# Sequence changes in an antibody Fv modelled against a Massilia heavy-metal-associated domain

The target was a heavy-metal-associated domain-containing protein from Massilia, and the sequence used may represent one domain of it.

Target sequence: MIAKVDFEVIGEEKMHCGGCETRVRFSLGRMPGVQEVVASAKTQRIAVVITPELVTAEQILATLKIAGFEARILS

The site comprised two helical stretches and their adjoining loops. The binder was an antibody Fv of 226 residues.

Starting design: VH: QVQLQESGPGLVKPSETLSLTCSISGVSIGSQFLSWIRQSPGKGLEWIGYIILPGLAVYNPSLKSRLTISVDTSKNQFSLKITSVTAADTAVYYCASESIRGEPGLEYWGQGTPVTVSS VL: EIVLTQSPATLSVSPGGRASLSCRASQSVSDLVSWYQQKPGQAPRLVIYGDSNRATDISPRFSGSRSGTDFNLTISRMQSGDFAVYFCQQEDYQSSTFGQGTKLEIK

Here is the predicted structure of the unmutated complex.
């Protein structure tokens, strides 16, 4: 089963460039159950395709925080 | 200074369970992808799997049915279990880690612990 | 599964010379490649990450590059401490694989 979850970076540290987008993709892309990650410094949005039986939006938020980004779930 | 150290029995009987622990100091395990890698004389380096808190693990598909990787945050340790071992599991076992924050690259390694599967 | 094939298996280089080690992926890799140095009796040591970035305390004599599915490690002005086995690694999606290694030895 596949689901899409969207996030917005809300903390003081924002994604500023392609390097930040790459960091987000690696930090999340290696999580079990994460299939695809699209991160945009332009919009401060992160879209993640997941296998919901394996990973939750809360686990993704926790991993983003460790990677340096505070975020919230959009849907 | 970050240090990783493997521990566990160096000899395991066929069909039994191989069990290893990696102790970590100098960095929080919550900030790391925590990996097990093994190296045998004929095969070079083989990735076994990795884990991140809160216990999300990824396993090498060829070994997955026999593997468990787990974390004990109170001890700053993570462990490997391989069930039903055979001579093919004889190797030097390494724990290693890399920052969740950075780009991939296993920066920290233990010294390695040899494990022999033999009667 | 992505297979990393390293070539040559053994490379002989004179001290002061230049080594070029190749790593080829069996299919397109969207993630980055790392390189490790391993000396006898020691754990591997990270030398290059993110295709081309030198790890902590790695000499500028080491450089990495990518062209499509081909990855290269170049070591200039070879010193005695550079003779070792080198492994490439990829981490893509939910997998990680190592190349089989290239032994870099004194000519």
């Amino acid at each position: 089963m596949i689901a899409k979850v969207d996030f917005e970076v809300i903390g003081e540290e924002k994604m500023h460039c392609g390097g930040c987008e790459t960091r987000v993709r690696f930090s999340l892309g290696r999580m079990p159950g994460v299939q695809e990650v699209v991160a945009s410094a332009k919009t401060q949005r992160i879209a993640v395709v997941i296998t919901p039986e394996l990973v939750t939006a809360e686990q993704i938020l926790a991993t983003l925080k460790i990677a340096g980004f505070e975020a919230r779930i959009l849907s | 200074q970050v240090q990783l150290q493997e521990s566990g029995p160096g000899l395991v009987k066929p069909s039994e369970t191989l069990s290893l622990t990696c102790s970590i100091s100098g960095v929080s395990i919550g900030s790391q992808f925590l990996s097990w890698i093994r190296q045998s004389p004929g095969k070079g380096l083989e990735w076994i799997g990795y884990i991140i808190l809160p216990g999300l693990a990824v396993y090498n598909p060829s070994l997955k049915s026999r593997l468990t990787i787990s974390v004990d945050t109170s001890k700053n340790q993570f462990s490997l279990k391989i069930t039903s071992v055979t001579a093919a599991d004889t190797a030097v076992y390494y724990c290693a880690s890399e920052s969740i924050r950075g780009e991939p690259g296993l920066e920290y390694w233990g010294q390695g612990t040899p494990v022999t599967v033999s009667s | 599964e992505i297979v990393l094939t390293q070539s040559p298996a053994t490379l002989s280089v004179s001290p002061g010379g230049r080594a070029s080690l190749s790593c080829r992926a069996s299919q397109s890799v969207s993630d980055l490649v790392s390189w490790y140095q391993q000396k006898p009796g020691q754990a591997p040591r990270l030398v290059i990450y993110g295709d081309s970035n030198r790890a902590t305390d790695i000499s500028p004599r080491f450089s990495g590059s990518r062209s499509g599915t081909d990855f290269n490690l170049t070591i200039s002005r070879m010193q005695s401490g550079d003779f070792a086995v080198y492994f490439c690694q990829q981490e893509d999606y939910q997998s990680s694989t190592f190349g089989q290694g290239t032994k870099l030895e004194i000519k």

Numbering is sequential along each chain; binder residues are marked VH or VL, and all others belong to the target. In the starting model, target Arg30 formed salt bridges with VH Glu98 and VL Glu91 and lay against VH Phe33, VH Tyr50 and VH Pro104. All structures and outcomes came from computational prediction, and none was measured in an assay. Each mutant was compared with the parent sequence, meaning the best design at that point.

## 1. VH G30D/Y50L

With VH G30D/Y50L, the modelled complex seemed far more loosely bound. VH Tyr50 had rested against Arg30 and hydrogen-bonded to its backbone, whereas VH Gly30 had only grazed Ile66. The mutant could not be placed reliably. Loss of the tyrosine was the more obvious explanation, although the two changes were not separated.

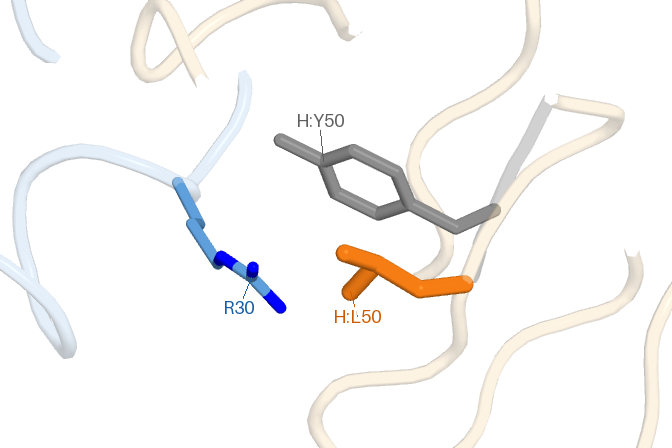
VH Y50L beside target Arg30, with the old side chain in gray, the new one in orange and the target in blue. Here and below, any dashes link polar atoms that lie close in one sampled model; the text follows the consensus of the predictions, so the two can differ.

## 2. VH I52A and VL Y93R/Q94N

The mutant combining VH I52A with VL Y93R/Q94N was computationally classified as affinity-reducing. VH Ile52 had contacted Met31, VL Tyr93 had been marginal, and VL Gln94 had hydrogen-bonded to the backbone of Gly29, Met31 and Val34. Shorter side chains might have fallen short of this loop, but no dependable pose was available to check.

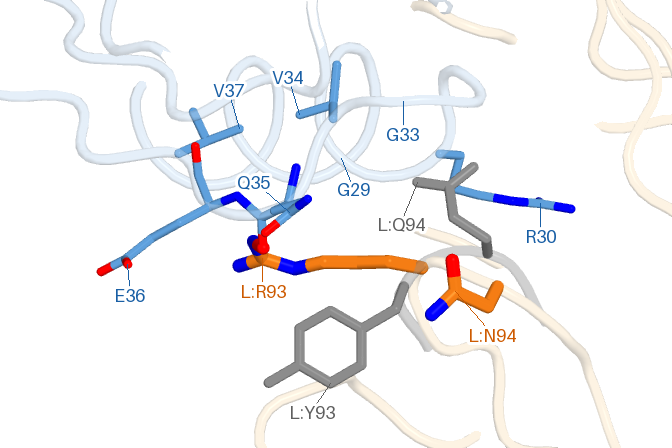
VL Y93R/Q94N with target Gly29, Arg30 and Gly33 through Val37.

## 3. VL D31S

With VL D31S introduced, the predicted affinity for the target rose, and the change was carried forward. Neither residue at this CDR-L1 position touched the target consistently. Elsewhere, VH Arg101 gained a hydrogen bond to the Ala67 backbone, and VH Leu56 lost contact with Gln59. The contacts offered no direct explanation for the improvement.

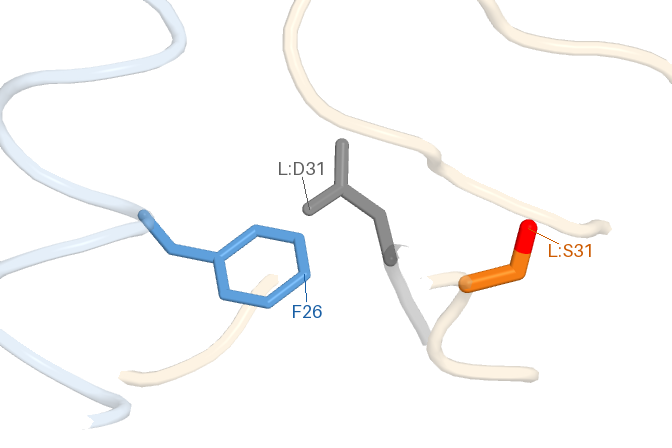
VL D31S shown with target Phe26.

## 4. VH R101Y

Compared with the parent sequence, VH R101Y produced much looser predicted binding. The CDR-H3 arginine had lain against Ala67 and hydrogen-bonded to its backbone at the end of a helix. The mutant gave no reliable pose; a rigid aromatic ring may have fitted poorly where a flexible side chain had been.

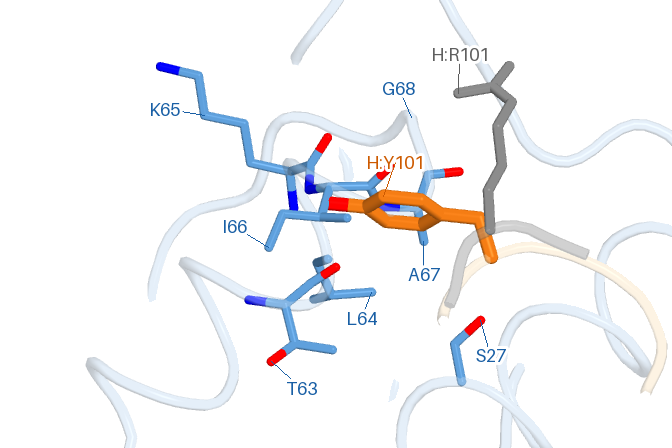
VH R101Y, laid onto the earlier design's pose, with target Ser27 and Thr63 through Gly68.

## 5. VH E103L

Taken alone, VH E103L was predicted to bind far more tightly than the parent sequence, and it was retained. The glutamate had only brushed Thr22 and Arg23, whereas the leucine packed against both. Despite the arginine's positive charge, this patch appeared to prefer a nonpolar partner, plausibly because it offered the threonine methyl group and the arginine's aliphatic stem.

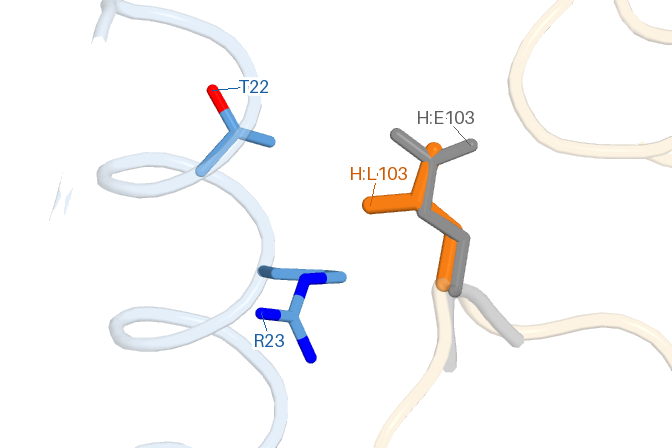
VH E103L with target Thr22 and Arg23.

## 6. VH A57T/L103E

The VH A57T/L103E mutant was expected to bind far less tightly than the parent sequence. VH Ala57 had scarcely reached Pro32, while VH Leu103 had covered Thr22 and Arg23. The new pose was uncertain. Reversal of the preceding gain probably sufficed to explain the loss, leaving the threonine's effect unknown.

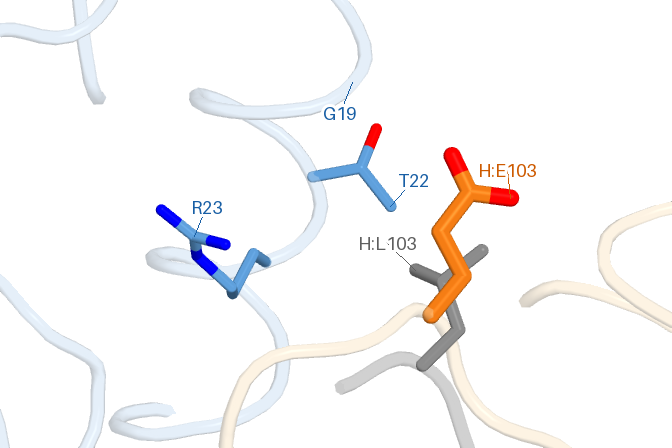
VH L103E with target Gly19, Thr22 and Arg23.

## 7. VH Y50V

With VH Y50V, the predicted complex seemed much more loosely bound, and its geometry was unresolved. Valine lacks both the ring that had lain against Arg30 and the hydroxyl suited to bonding with its backbone. Together with the leucine in mutant 1, this suggested that hydrophobicity alone could not replace the tyrosine.

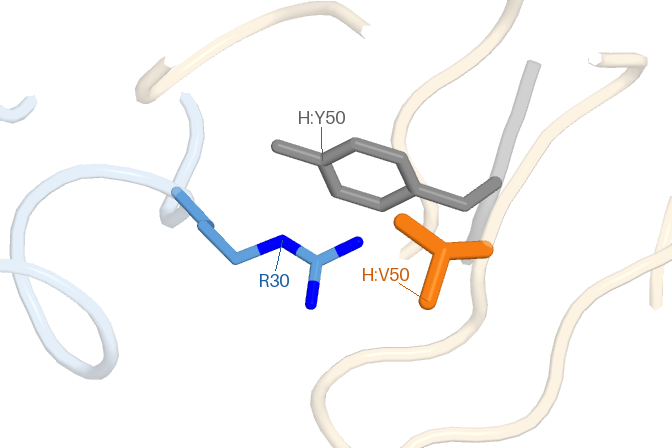
VH Y50V beside target Arg30.

## 8. VH F33D/P104Y and VL Y93D

For VH F33D/P104Y with VL Y93D, the predicted classification was strongly affinity-reducing. VH Phe33 had contacted Ser27 and Arg30, VH Pro104 had contacted Phe26 and Arg30, and VL Tyr93 had rested on Gly29. No trustworthy pose emerged. Replacing two rings with aspartates probably removed packing, and losing the proline may have reshaped CDR-H3, but the contributions were inseparable.

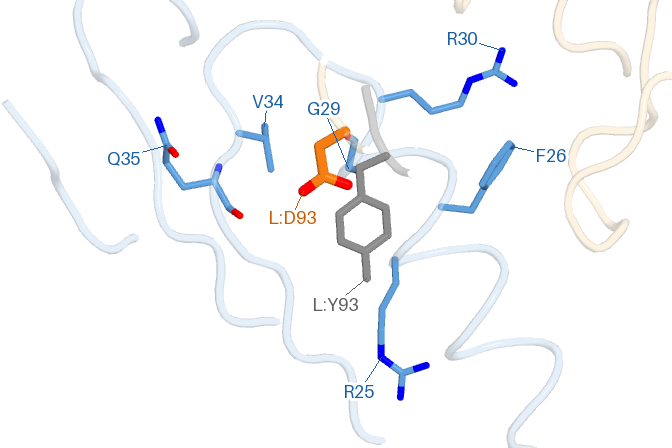
VL Y93D with target Arg25, Phe26, Gly29, Arg30, Val34 and Gln35.

## 9. VH E98W

With VH E98W introduced, the computed affinity fell sharply. The glutamate had lain against Arg30 and formed a salt bridge with it. Although the mutant could not be positioned with confidence, tryptophan removed that countercharge and probably crowded the space around the arginine.

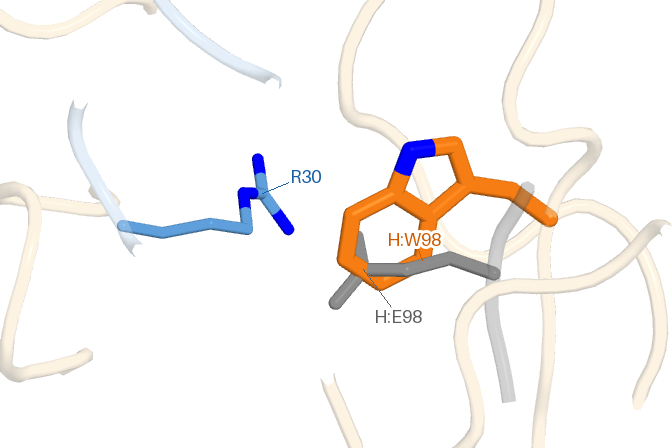
VH E98W beside target Arg30.

## 10. VH I100M

VH I100M produced predicted binding about equivalent to that of the parent sequence and was not adopted. Methionine kept the main-chain hydrogen bond to Ser27 and the contact with Ile66, and also reached Thr63. Elsewhere, new polar contacts included a salt bridge between VL Asp92 and Arg25, while VL Gln94 lost its packing against Arg30. Either hydrophobic side chain appeared adequate, and the added contacts brought no evident benefit.

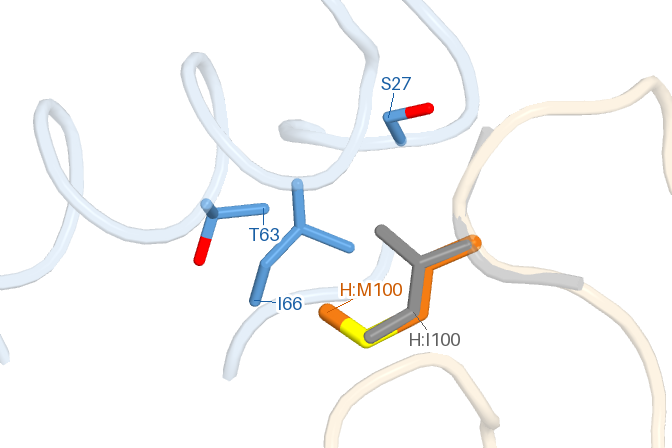
VH I100M with target Ser27, Thr63 and Ile66.

## 11. VH S31G/R101K and VL L32P

Taken as a whole, VH S31G/R101K with VL L32P was predicted to bind less tightly than the parent sequence. VH Gly31 still skimmed Ile66, VH Lys101 kept the main-chain bond to Arg23 and the Ala67 contact, and VL Pro32 still met Phe26. VL Ser31 gained contact with Phe26, while VH Leu103 lost contact with Thr22. These modest differences did not clearly account for the decline.

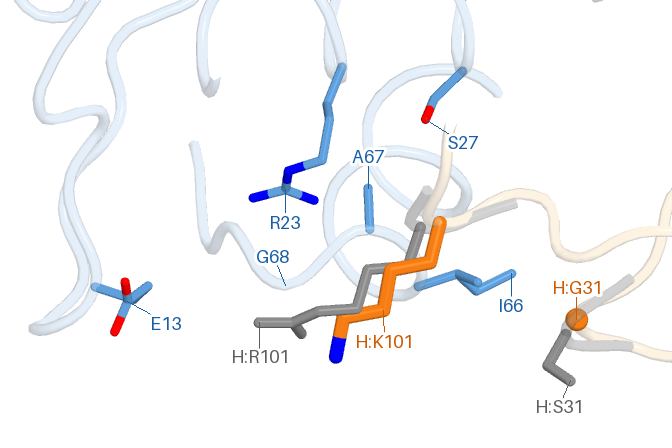
VH S31G/R101K with target Glu13, Arg23, Ser27 and Ile66 through Gly68.

## 12. VH R101D/G102W and VL Y93E

The mutant carrying VH R101D/G102W and VL Y93E was expected to bind much less tightly than the parent sequence. VH Asp101 preserved the Arg23 bond and Ala67 contact, and VL Glu93 stayed on Gly29 while adding a salt bridge to Arg25. However, VH Trp102 found no stable partner, and VL Gln94 lost its Arg30 packing and its bond to the Val34 backbone. That disturbance may have outweighed the new charge pair, although no single change could be blamed.

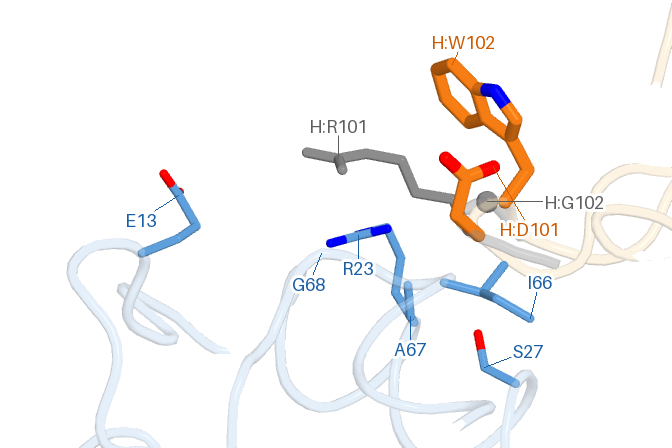
VH R101D/G102W with target Glu13, Arg23, Ser27 and Ile66 through Gly68.

## 13. VL S30N/E91F

With VL S30N/E91F, the modelled complex seemed more tightly bound, and both changes entered the parent sequence. VL Asn30, like the serine, hardly touched Phe26. VL Phe91 replaced a salt bridge to Arg30 with packing against it. Since VH Glu98 remained as a countercharge, an aromatic surface may have suited the arginine better than a second carboxylate, though neither change was tested alone.

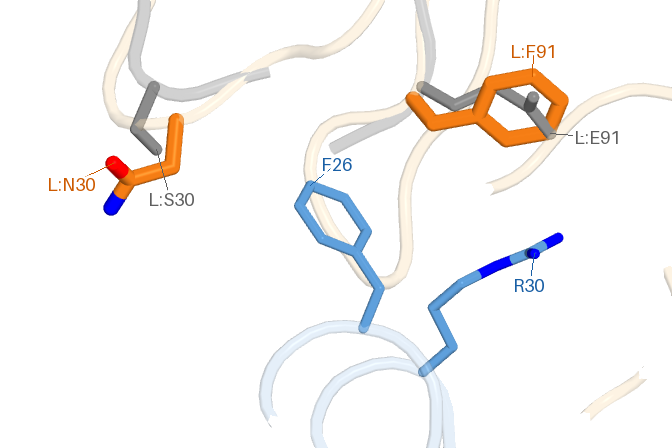
VL S30N/E91F with target Phe26 and Arg30.

## 14. VH F33Y

The VH F33Y mutant was classified by prediction as affinity-reducing. Tyrosine retained the packing against Arg30 and added a hydrogen bond to the Ser27 backbone, so the contacts did not explain the loss. Burying the hydroxyl may have cost more than the bond returned.

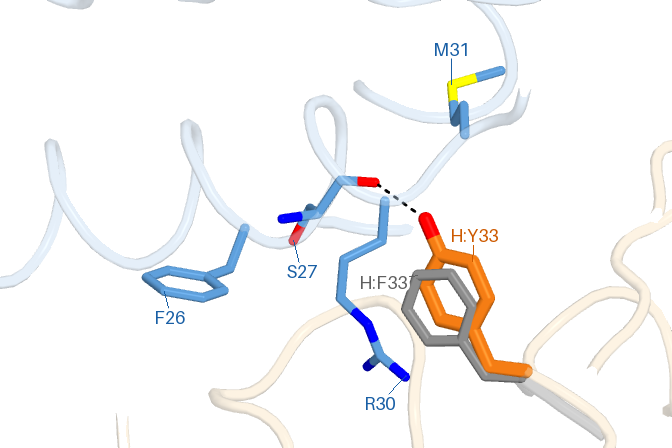
VH F33Y with target Phe26, Ser27, Arg30 and Met31.

## 15. VH I52L/P54F/G102K

With VH I52L/P54F/G102K introduced, the predicted affinity rose, and all three changes were kept. VH Pro54 had only grazed Gln59, whereas VH Phe54 lay against both Gln59 and Ala62. VH Leu52 touched Met31 more lightly than the isoleucine had, VH Lys102 made no persistent contact, and VH Phe33 regained contact with Ser27. Broader coverage of the target helix by the new ring was a plausible but unisolated cause.

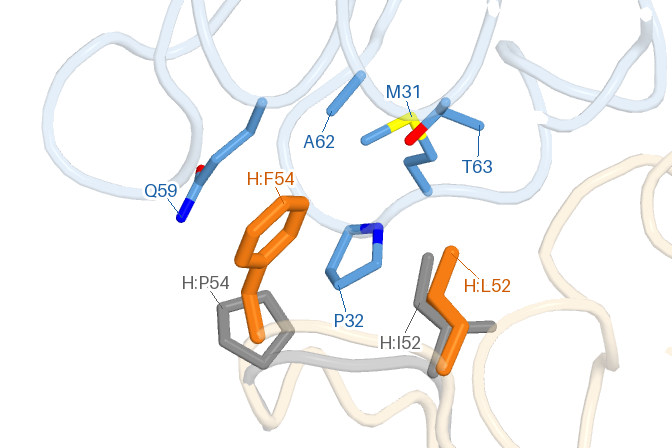
VH I52L/P54F with target Met31, Pro32, Gln59, Ala62 and Thr63.

## 16. VH F33E

Relative to the parent sequence, VH F33E produced far looser computed binding. Glutamate stayed against Arg30 and formed a salt bridge with it, but gave up the phenylalanine's contact with Ser27. As with tyrosine and aspartate at this position, the result was consistent with a preference for a nonpolar ring, even beside a positive charge.

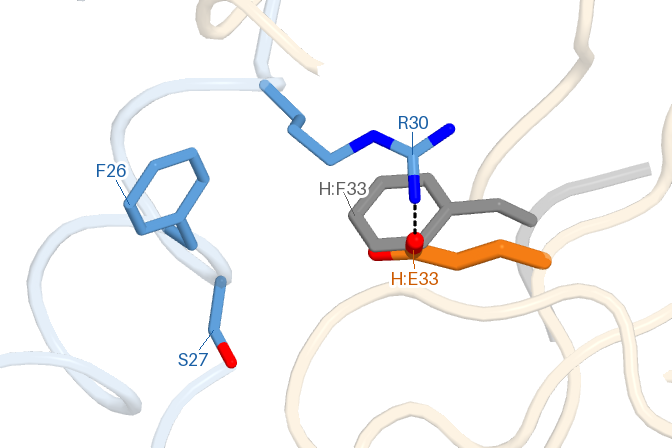
VH F33E with target Phe26, Ser27 and Arg30.

## 17. VH F54L

On its own, VH F54L was predicted to bind less tightly than the parent sequence. Leucine lost the contact with Ala62 and only just reached Gln59. The larger, flatter ring therefore appeared useful on this helix, which supported a role for it in mutant 15.

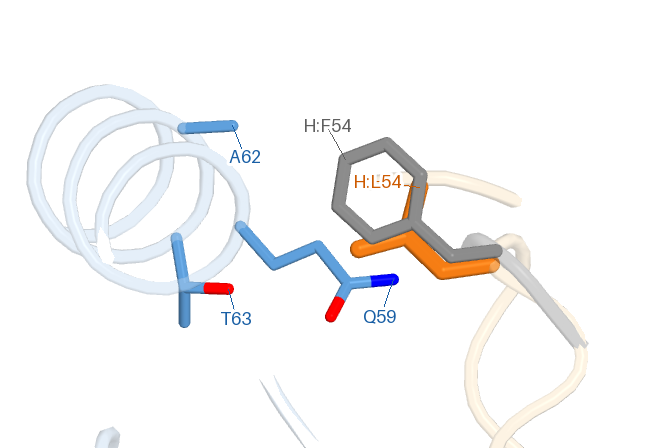
VH F54L with target Gln59, Ala62 and Thr63.

## 18. VH F33E and VL L32H

The mutant pairing VH F33E with VL L32H was expected to bind far less tightly than the parent sequence. VH Glu33 again formed a salt bridge with Arg30, while VL His32 left Phe26 and merely brushed Thr22. Despite some new packing elsewhere, hydrogen bonds from VH Tyr50 to Arg30, VH Ile100 to Ser27 and VH Arg101 to Arg23 disappeared. Because VH F33E alone had been strongly unfavorable, the histidine's share remained uncertain.

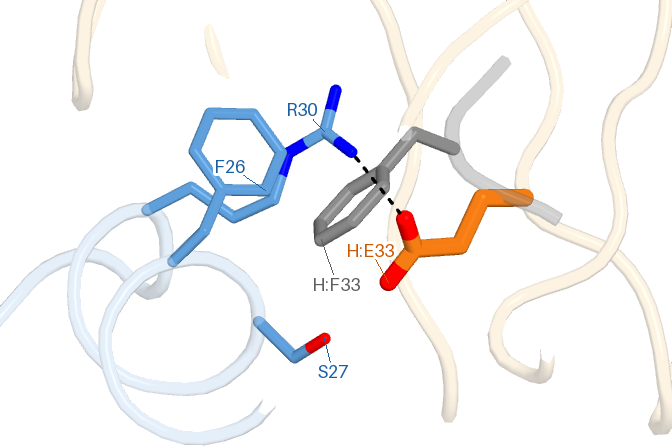
VH F33E shown beside target Phe26, Ser27 and Arg30.

## Final design and target preferences

The best design was mutant 15, which carried VH I52L/P54F/G102K/E103L and VL S30N/D31S/E91F. Its interface was modelled with confidence, and it was predicted to bind far more tightly than the starting design.

Final design: VH: QVQLQESGPGLVKPSETLSLTCSISGVSIGSQFLSWIRQSPGKGLEWIGYILLFGLAVYNPSLKSRLTISVDTSKNQFSLKITSVTAADTAVYYCASESIRKLPGLEYWGQGTPVTVSS VL: EIVLTQSPATLSVSPGGRASLSCRASQSVNSLVSWYQQKPGQAPRLVIYGDSNRATDISPRFSGSRSGTDFNLTISRMQSGDFAVYFCQQFDYQSSTFGQGTKLEIK

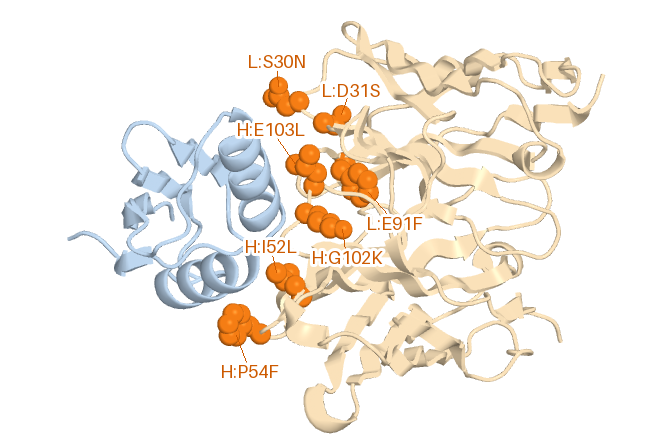
The whole final complex, with the target in pale blue, the binder in pale orange and side chains differing from the start as orange spheres.

The predictions favored enclosing target Arg30 with one carboxylate, VH Glu98, and several rings: VH Phe33, VH Tyr50, VH Pro104 and VL Phe91. Single changes supported the acid at VH 98, the nonpolar ring at VH 33 and the hydrogen-bonding tyrosine at VH 50; evidence for the other two came only from combined changes.

Around this center, they favored leucine at VH 103 against Thr22 and Arg23, phenylalanine at VH 54 against Gln59 and Ala62, and either isoleucine or methionine at VH 100 against Ile66. VH Arg101 at Ala67, VL Leu32 and VL Tyr93 at Phe26, and VL Gln94 along the backbone of Gly29, Met31 and Val34 also appeared worth keeping, although the VL residues were never varied alone.

The predictions disfavored acids at VH 33 or VH 103, aliphatic replacements for the rings at VH 50 or VH 54, and bulky aromatics at VH 98 or VH 101. A new salt bridge or hydrogen bond was not in itself a sign of improvement: despite its arginines, this site more often favored well-fitted nonpolar packing.